# Reading a nanobody interface on a bacterial lysozyme

The surface this nanobody covers has three parts: a stretch near the target's N-terminus, the side of a central helix, and a strand near the C-terminus. The target is a lysozyme, or one domain of it, from the Bacteroidota/Chlorobiota group. Nothing here is measured: every structure and every effect on binding is a model's prediction.

Target: MTVRRRFPHNALLDTTPDGLALIRRCERFAGRWYRCPAGLWTIGYGTTEHLLPGIHRQTLPGPITKADAERLLRRSLIQVFEPAVERLVRVDLTANQFSALVSFAYNVGVPRFARSTLLRKLNRGDYEGAAAEFERWVYAGGQRLRGLVHRRRAERTLFETPDDPPGALRLTGLEPLPPVRVEPSPAAPNDRSALNRPLNPRLP

Starting nanobody: QVQLQESGGGLVQPGGSLRLSCAASGDIRRFKAAGWYRQSPGKQRELVATITSDDITAHVYSVKGRFTISRENAKNAWYLQMNSLKPEDTGVYYCHAKSNSNLSSWGQGTQVTVSS

The predicted pose of the binder on its target:
């Protein structure tokens, strides 16, 4: 029997409210542009300049509200990170697993996620091994950061949480935020990978 | 924004059949995937079946062999044929679709009740 690698229900998954809350908590709100430790201009809930058209200091000078920041986050997830997780993962996901992977890819960047041992284990059906890989991603600039340790544990916990907890699915009533106005131009990828380096030198 | 409207729900006896329709206000060829979800009382909304623009389908284990998802581009609609219905299939059935630009649309739901 040929195992099919196309997973149409992954294509329908959205980041859950728990996943969105995790990202907002870990990225923390900034109403004004600031330079993140990797030197990237950043605003809102970890939104970097030039991620998408219209996201730069000239067209969005700030300050922005939390509602604005959430719209930027949701637009970033919808247009960049959710499609990337859907494209790269070749096994069935639950909504919680999908959301954990989106949070991870948002923080480490799509290129590092694509090359990760986490993704390779996951694509072989090794869900438990993939879950353990989250906790290896705790370094930035050669230093182990407490914030990354907490984030990876939260992402692992979400990944391991069954999707049928009582009362979870106010999620299914969420609509995506309306798109912000988008000017046609190539957007630079979110290059947050410089903040997180693999712990094990044998890993990407 | 494309609007989705479900129809075809109702009351049916165990072993019976229903056909749900999800009519889109726009061209369904602009969607990469669509699916049917259901929510039983006191439970989470769960995926039931999915279909891609390439007609690749998947059904959850509990409905495999009994439910069939399909689409008809000429009518801008997706369908869920439900056969051999059981009481545990009772719930509100929602249509969901994602566009090629990854934007989600949800219908309002249609009630399916399977009881004697």
């Amino acid at each position: 029997m040929t195992v099919r690698r196309r997973f149409p229900h992954n294509a329908l998954l959205d980041t859950t409210p728990d996943g969105l809350a995790l990202i907002r908590r870990c990225e923390r709100f900034a109403g004004r542009w600031y330079r993140c430790p990797a030197g990237l201009w950043t605003i809102g809930y970890g939104t970097t300049e030039h991620l998408l058209p219209g996201i730069h200091r000239q067209t969005l000078p700030g300050p922005i509200t939390k509602a604005d920041a959430e719209r930027l986050l949701r637009r970033s997830l919808i247009q960049v990170f959710e499609p990337a997780v859907e494209r790269l993962v070749r096994v069935d996901l639950t909504a919680n697993q999908f959301s954990a992977l989106v949070s991870f890819a948002y923080n480490v960047g799509v290129p590092r996620f694509a090359r990760s041992t986490l993704l390779r284990k996951l694509n072989r059906g090794d869900y438990e091994g993939a879950a353990a890989e989250f906790e290896r991603w705790v370094y930035a600039g050669g230093q182990r950061l407490r914030g990354l340790v907490h984030r990876r544990r939260a992402e692992r916990t979400l990944f391991e949480t069954p999707d049928d907890p009582p009362g979870a699915l106010r999620l299914t009533g969420l609509e995506p935020l309306p798109p912000v106005r988008v000017e046609p131009s190539p957007a630079a990828p979110n290059d947050r990978s410089a903040l997180n380096r693999p712990l094990n030198p044998r890993l990407p | 924004q494309v609007q989705l409207q479900e129809s075809g729900g109702g009351l049916v006896q165990p072993g019976g059949s229903l056909r749900l329709s999800c009519a889109a206000s726009g061209d369904i060829r602009r969607f990469k995937a669509a699916g049917w979800y259901r929510q039983s009382p006191g439970k989470q909304r769960e995926l039931v079946a999915t279909i891609t623009s390439d007609d690749i389908t998947a059904h959850v284990y509990s409905v495999k062999g009994r439910f069939t998802i399909s689409r008809e581009n000429a009518k801008n609609a997706w369908y869920l044929q439900m056969n051999s219905l059981k009481p545990e299939d009772t719930g509100v059935y929602y249509c969901h679709a994602k566009s090629n630009s990854n934007l989600s649309s949800w219908g309002q739901g249609t009630q399916v009740t399977v009881s004697s």

Numbering is sequential, without an antibody scheme. Residues belong to the binder unless marked as the target's. Each step mutates the parent, the best design so far.

## Step 1: p.Lys98Thr, p.Leu103Met, p.Ser104Tyr

Problem: In CDR3, Lys98 packs against target Leu12, hydrogen-bonds to the Leu13 backbone and forms salt bridges with Asp14 and Glu82. Leu103 grazes target Ile78, and Ser104 hydrogen-bonds to target Asp14. What does replacing all three do?

Solution: The variant ranks far worse, with no reliable pose. Losing both partners of target Asp14 is a plausible cause.

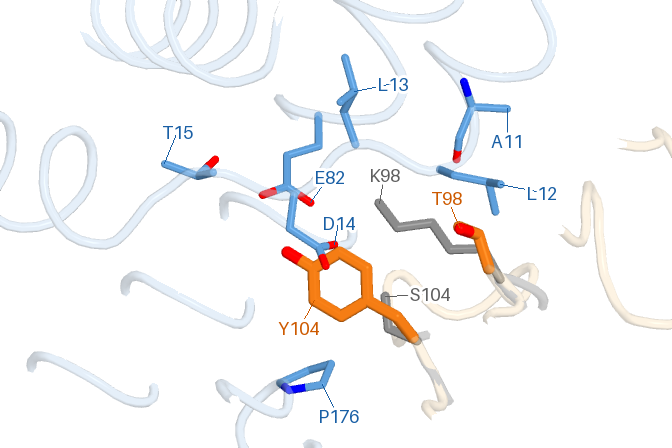
p.Lys98Thr and p.Ser104Tyr overlaid on the parent's pose near target Leu12, Asp14 and Glu82, with old side chains gray, new ones orange and target residues blue. Each close-up shows one of several predicted models, with close polar atoms joined by dashes; the discussion ignores those that don't recur across predictions.

## Step 2: p.Ser53Gln, p.His59Phe

Problem: Neither CDR2 residue touches the target steadily. Can changing them matter?

Solution: The pair is predicted to improve binding and becomes the parent. Gln53 stays free, while Phe59 brushes target His9. The pose shifts: Thr50 gains a hydrogen bond to target His9, and Asp54 and Ile56 leave target Arg6. The benefit may be indirect.

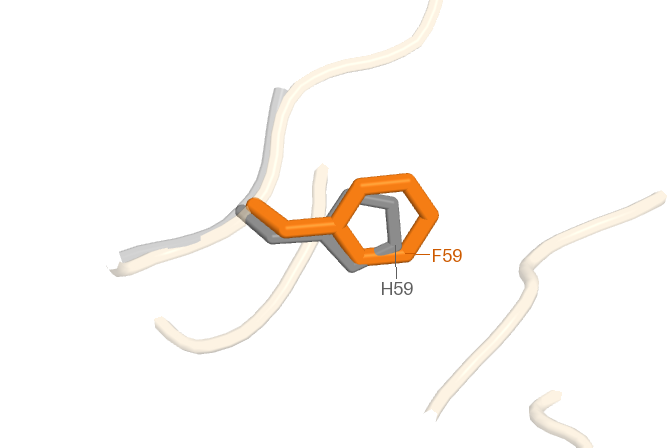
p.His59Phe, with no target residue near enough to draw.

## Step 3: p.Ala34Met, p.Phe59His

Problem: Ala34 in CDR1 skims target Leu12, and Phe59 skims target His9. How do methionine and histidine compare?

Solution: The variant ranks worse. Met34 adds no real packing, His59 loses contact, and the shifted pose drops Thr50's hydrogen bond to target His9. Either mutation could be responsible.

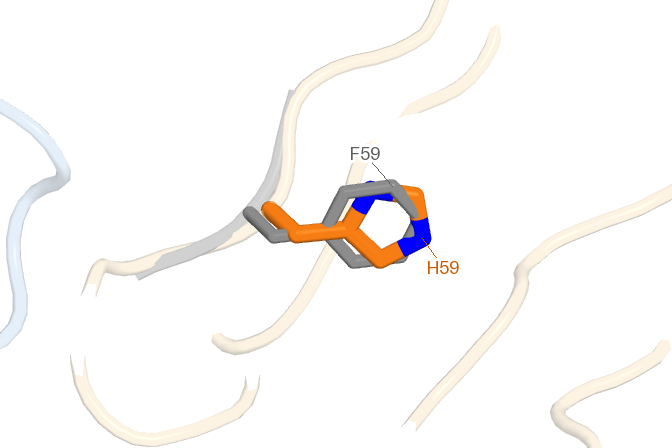
p.Phe59His, with the parent overlaid on the new pose and no target residue within range.

## Step 4: p.Lys32Gln, p.Gly35Leu, p.Ser101Ile

Problem: In CDR1, Lys32 forms a salt bridge with target Glu86, and Gly35 lies just by target Leu12. Ser101 in CDR3 grazes target Ile78. What follows from trading charge and adding bulk?

Solution: This is expected to hurt greatly, and no dependable pose emerges. Glutamine cannot form the salt bridge, and leucine may not fit where glycine sits.

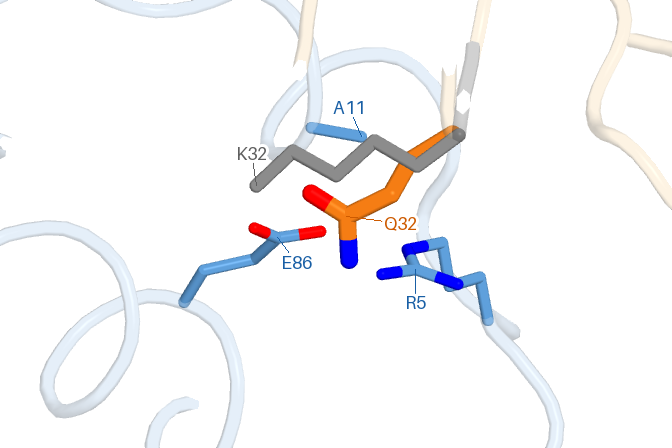
p.Lys32Gln overlaid on the parent's pose, with target Arg5, Ala11 and Glu86.

## Step 5: p.Asp54Glu, p.Asn102Tyr

Problem: Asp54 grazes target Arg4. Asn102 in CDR3 packs against target Ile78 and Pro83, hydrogen-bonding to Glu82 and the Ile78 backbone. How do longer side chains fare?

Solution: The modelled interaction gets weaker. Glu54 has no steady contact. In a shifted pose, Tyr102 keeps the packing but exchanges both hydrogen bonds for one to target Glu86, while Lys32 gains one to the target's Ala11 backbone. Asparagine's compact amide probably fits better.

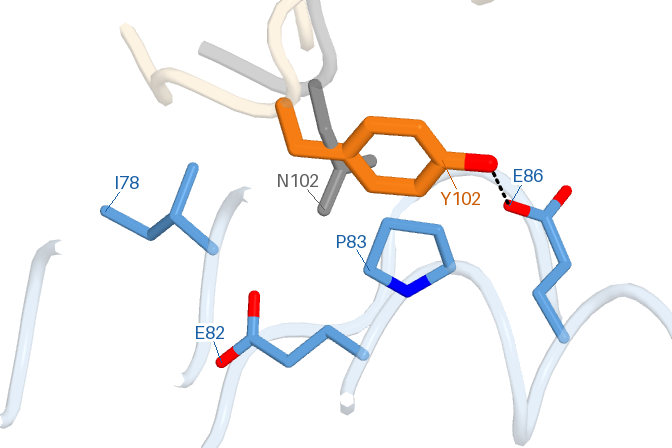
p.Asn102Tyr with target Ile78, Glu82, Pro83 and Glu86.

## Step 6: p.Ala34Thr, p.Phe59Asn, p.Asn102Gln

Problem: Ala34 and Phe59 touch the target lightly, while Asn102 bonds to target Ile78 and Glu82. What do these polar replacements do?

Solution: The variant comes out far behind in the prediction, without a trustworthy pose. Glutamine's extra carbon may misplace the amide, though the other mutations could contribute.

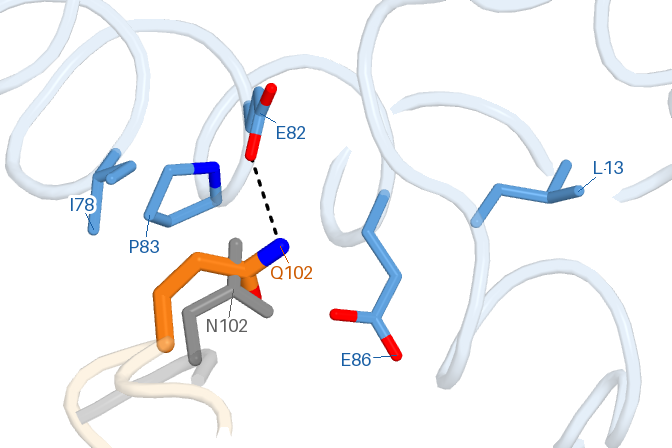
p.Asn102Gln with target Leu13, Ile78, Glu82 and Pro83.

## Step 7: p.Ile56Asp, p.Phe59His

Problem: In CDR2, Ile56 brushes target Arg5 and Pro8, and Phe59 brushes target His9. What happens with an acid near the target's arginines?

Solution: The ranking is about level, so the parent stays. As the pose shifts, Asp56 packs and forms a salt bridge with target Arg4 and hydrogen-bonds to the Arg5 backbone. His59 loses contact. The two effects may cancel.

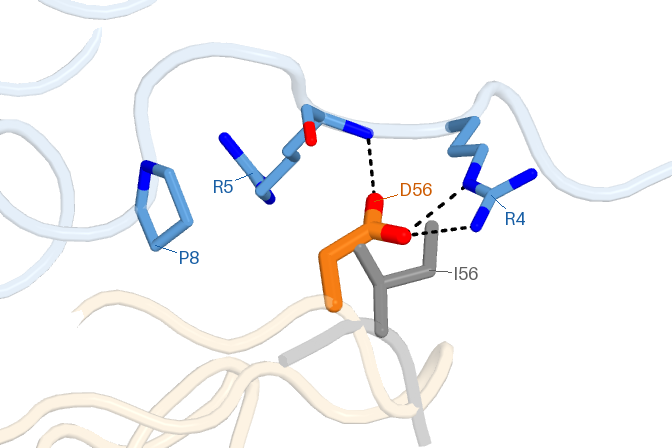
p.Ile56Asp with target Arg4, Arg5 and Pro8.

## Step 8: p.Arg30Ser, p.Thr50Val

Problem: Arg30 in CDR1 has no steady partner. Thr50 in CDR2 packs against target Pro8, His9 and Leu12 and hydrogen-bonds to His9. How much is its hydroxyl worth?

Solution: The pair is expected to help and is carried forward. Val50 keeps the packing without the bond, and Ser30 stays free. The pose moves, bringing Ile56 onto target Arg5 and Ala58 off target Pro8. Valine plausibly suits this largely nonpolar patch, though its effect is not isolated.

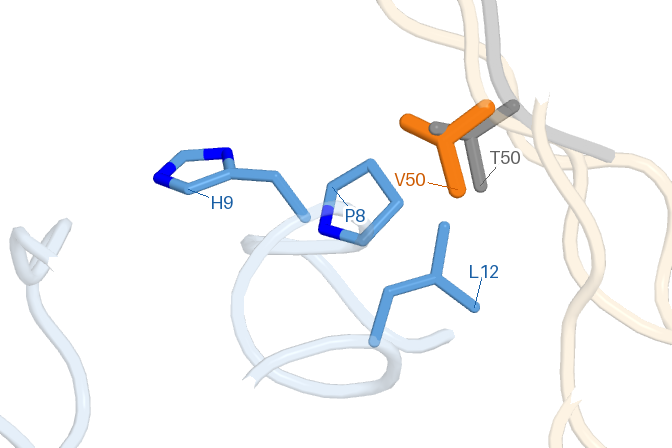
p.Thr50Val with target Pro8, His9 and Leu12.

## Step 9: p.Val50Trp, p.Gln53Phe, p.Lys98His

Problem: Val50 rests on target Pro8, His9 and Leu12, Gln53 is free, and Lys98 pairs with target Asp14 and Glu82. How do rings fare here?

Solution: They are predicted to impair binding severely, leaving the pose uncertain. Tryptophan may crowd the patch, and histidine lacks lysine's reach and dependable charge.

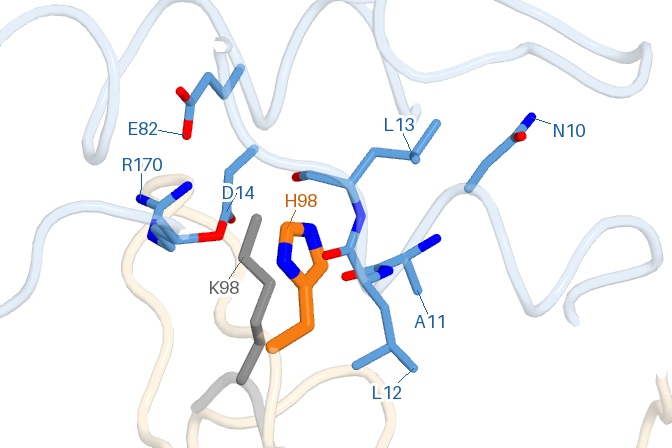
p.Lys98His overlaid on the parent's pose, with target Leu12, Asp14 and Glu82.

## Step 10: p.Ala97Gly, p.Ser101Pro, p.Leu103Tyr

Problem: In CDR3, Ala97 grazes target Leu12, Ser101 grazes target Ile78, and Leu103 now packs against that isoleucine. What does reshaping the loop do?

Solution: The variant comes out ahead in the prediction and becomes the parent. Gly97 makes no steady contact. Pro101 packs against target Gln79 and Pro83, and Tyr103 against target Ile78 and Gln79, hydrogen-bonding to the latter. Asn102 moves its backbone contact from target Ile78 to Leu13, Lys98 releases target Glu82, and Leu47 reaches target Leu12. Fuller coverage of the helix likely helps, and proline may stiffen the loop.

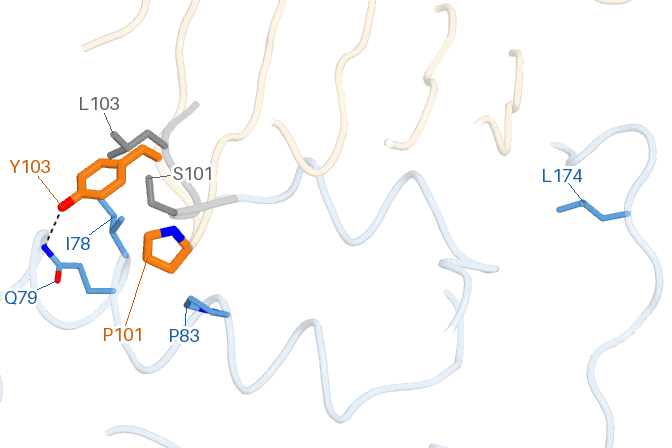
p.Leu103Tyr and p.Ser101Pro with target Ile78, Gln79 and Pro83.

## Step 11: p.Gly35Leu, p.Lys98Ser

Problem: Gly35 skims target Leu12, while Lys98 holds target Leu12, Leu13 and Asp14. What if one grows and the other shrinks?

Solution: The modelled interaction gets much weaker, with no credible pose. Serine cannot supply the salt bridge, and Leu35 may crowd its neighbours.

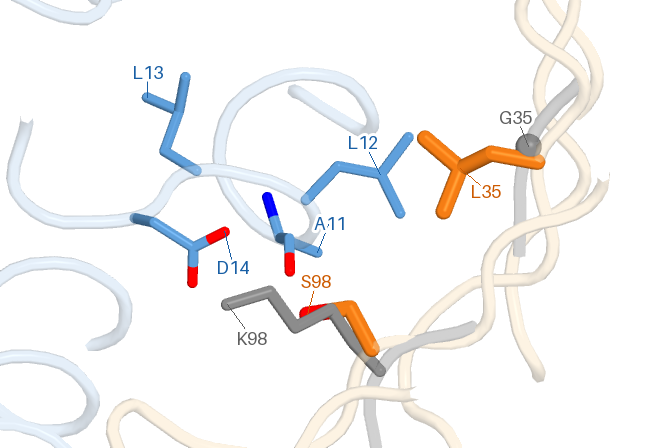
p.Lys98Ser and p.Gly35Leu overlaid on the parent's pose, with target Leu12, Leu13 and Asp14.

## Step 12: p.Thr52Val, p.Ile56Glu

Problem: In CDR2, Thr52 packs against target Arg5 and Pro8, and Ile56 against target Arg4, Arg5, Pro8 and Leu174. How do valine and glutamate compare?

Solution: Predicted binding barely changes, and the parent stays. Val52 keeps only target Pro8, while Glu56 packs and forms a salt bridge with target Arg6. Charge pairing seems to offset the lost packing.

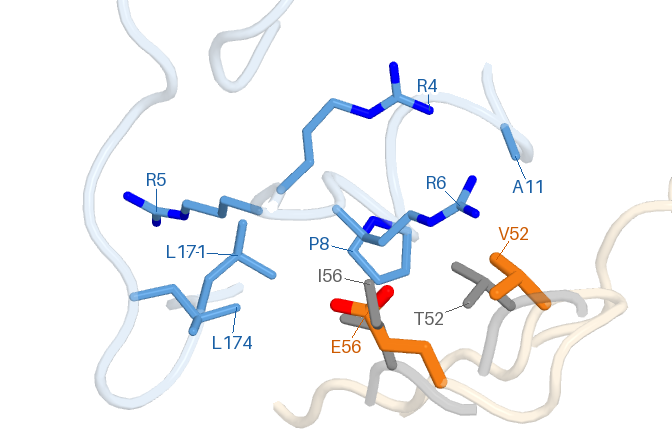
p.Ile56Glu and p.Thr52Val with target Arg4, Arg5, Arg6 and Pro8.

## Step 13: p.Asn102Tyr, p.Ser104Ala

Problem: Asn102 hydrogen-bonds to target Glu82 and the Leu13 backbone, and Ser104 to target Asp14. What does replacing both do?

Solution: The variant ranks far worse and has no convincing pose. Tyr102 kept a pose in step 5, so losing Ser104's hydroxyl may add to the cost, although the parent also differs.

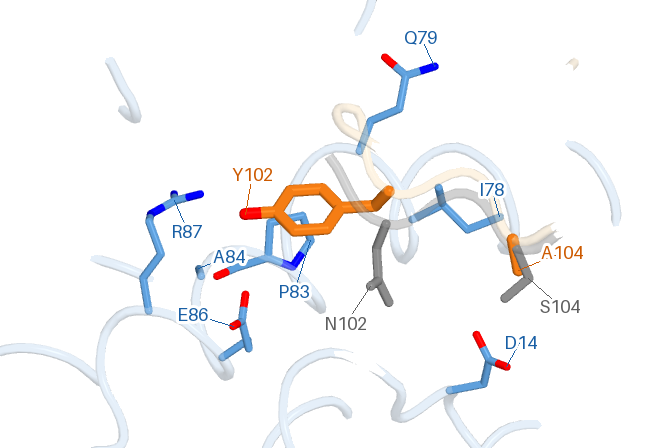
p.Asn102Tyr and p.Ser104Ala overlaid on the parent's pose, with target Asp14, Ile78 and Pro83.

## Step 14: p.Ala34Leu, p.Asn102His

Problem: Ala34 grazes target Leu12, and Asn102 sits between target Leu13 and the helix. How do leucine and histidine fare?

Solution: They are expected to hurt badly, and the pose is unreliable. A ring may not reproduce the amide's bonds, and Leu34 may disturb the nanobody's own packing.

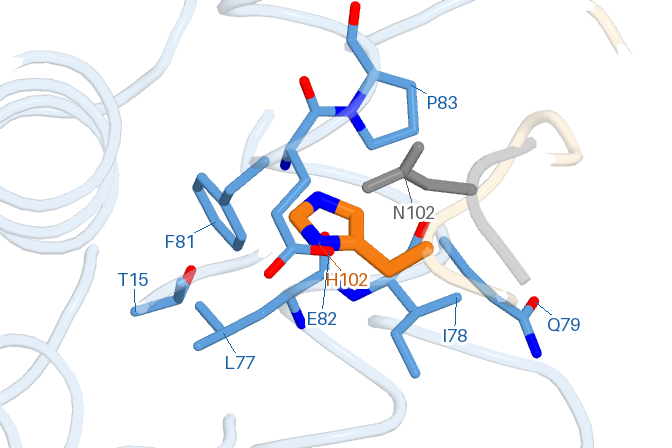
p.Asn102His overlaid on the parent's pose, with target Ile78, Glu82 and Pro83.

## Step 15: p.Ile56Ser, p.Phe59His, p.Pro101Ser

Problem: Ile56 covers target Arg4, Arg5, Pro8 and Leu174, Phe59 now skims the target's C-terminal strand, and Pro101 rests on target Gln79 and Pro83. What does making them polar do?

Solution: The variant comes out behind in the prediction. Ser56 keeps only target Arg5, hydrogen-bonding to its backbone. His59 loses contact, Ser101 merely grazes the helix, and Leu47 leaves target His9 and Leu12. Reduced packing is the likely cost.

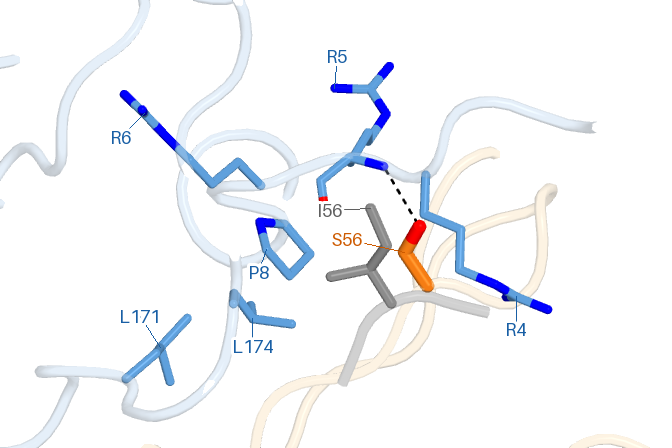
p.Ile56Ser with target Arg4, Arg5, Pro8 and Leu174.

## Step 16: p.Gly35Tyr, p.Pro101Leu, p.Tyr103Ser

Problem: Gly35 borders target Leu12, while Pro101 and Tyr103 cover target Ile78, Gln79 and Pro83. What does redistributing their bulk do?

Solution: The change is predicted to impair binding sharply, with no settled pose. Serine probably cannot cover the helix as tyrosine does, and Tyr35 may lack room.

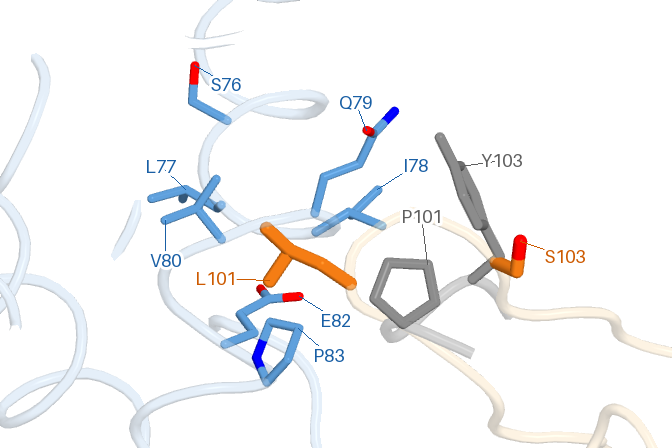
p.Pro101Leu and p.Tyr103Ser overlaid on the parent's pose, with target Ile78, Gln79 and Pro83.

## Step 17: p.Asp54Arg, p.Pro101Arg

Problem: Asp54 packs against target Arg4, and Pro101 against target Gln79 and Pro83. How do two arginines fare?

Solution: The modelled interaction gets far weaker. Arg54 only brushes target Glu175, Arg101 only brushes target Ile78 and Gln79, and Lys32 and Thr52 leave target Arg5. Repulsion from the target's arginines and lost proline packing may both contribute.

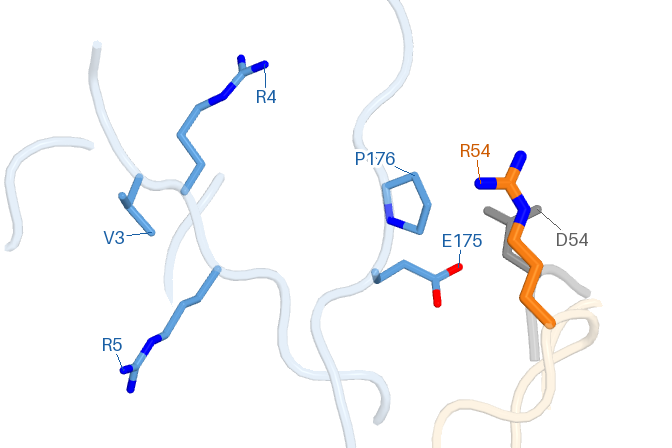
p.Asp54Arg with target Arg4, Arg5 and Glu175.

## What this target wants

The best design comes from step 10 and carries p.Arg30Ser, p.Thr50Val, p.Ser53Gln, p.His59Phe, p.Ala97Gly, p.Ser101Pro and p.Leu103Tyr. It ranks far better than the start, with a confidently predicted interface.

Final nanobody: QVQLQESGGGLVQPGGSLRLSCAASGDIRSFKAAGWYRQSPGKQRELVAVITQDDITAFVYSVKGRFTISRENAKNAWYLQMNSLKPEDTGVYYCHGKSNPNYSSWGQGTQVTVSS

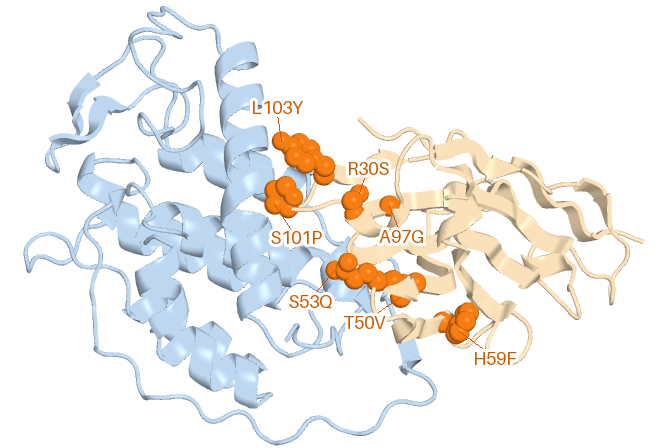
The final complex, with the target pale blue, the binder pale orange and side chains that differ from the start as orange spheres.

The predictions favor compact nonpolar packing around target Pro8 and Leu12, supplied by Ala33, Leu47 and Val50, and rings against the target's helix, supplied by Pro101 and Tyr103. They also favor precise polar partners: Lys98 and Ser104 for target Asp14, Asn102 for target Glu82 and the Leu13 backbone, and Lys32 for target Glu86.

Near the target's N-terminal arginines, position 56 appears to accept isoleucine or an acid. Phe59 belongs to the favored design, though its slight contacts do not explain why.

The predictions argue against enlarging Ala34 or Gly35, replacing Lys98 or Asn102, and putting positive charge at binder positions 54 and 101. Every mutation comes with others, so these preferences remain inferences from combinations.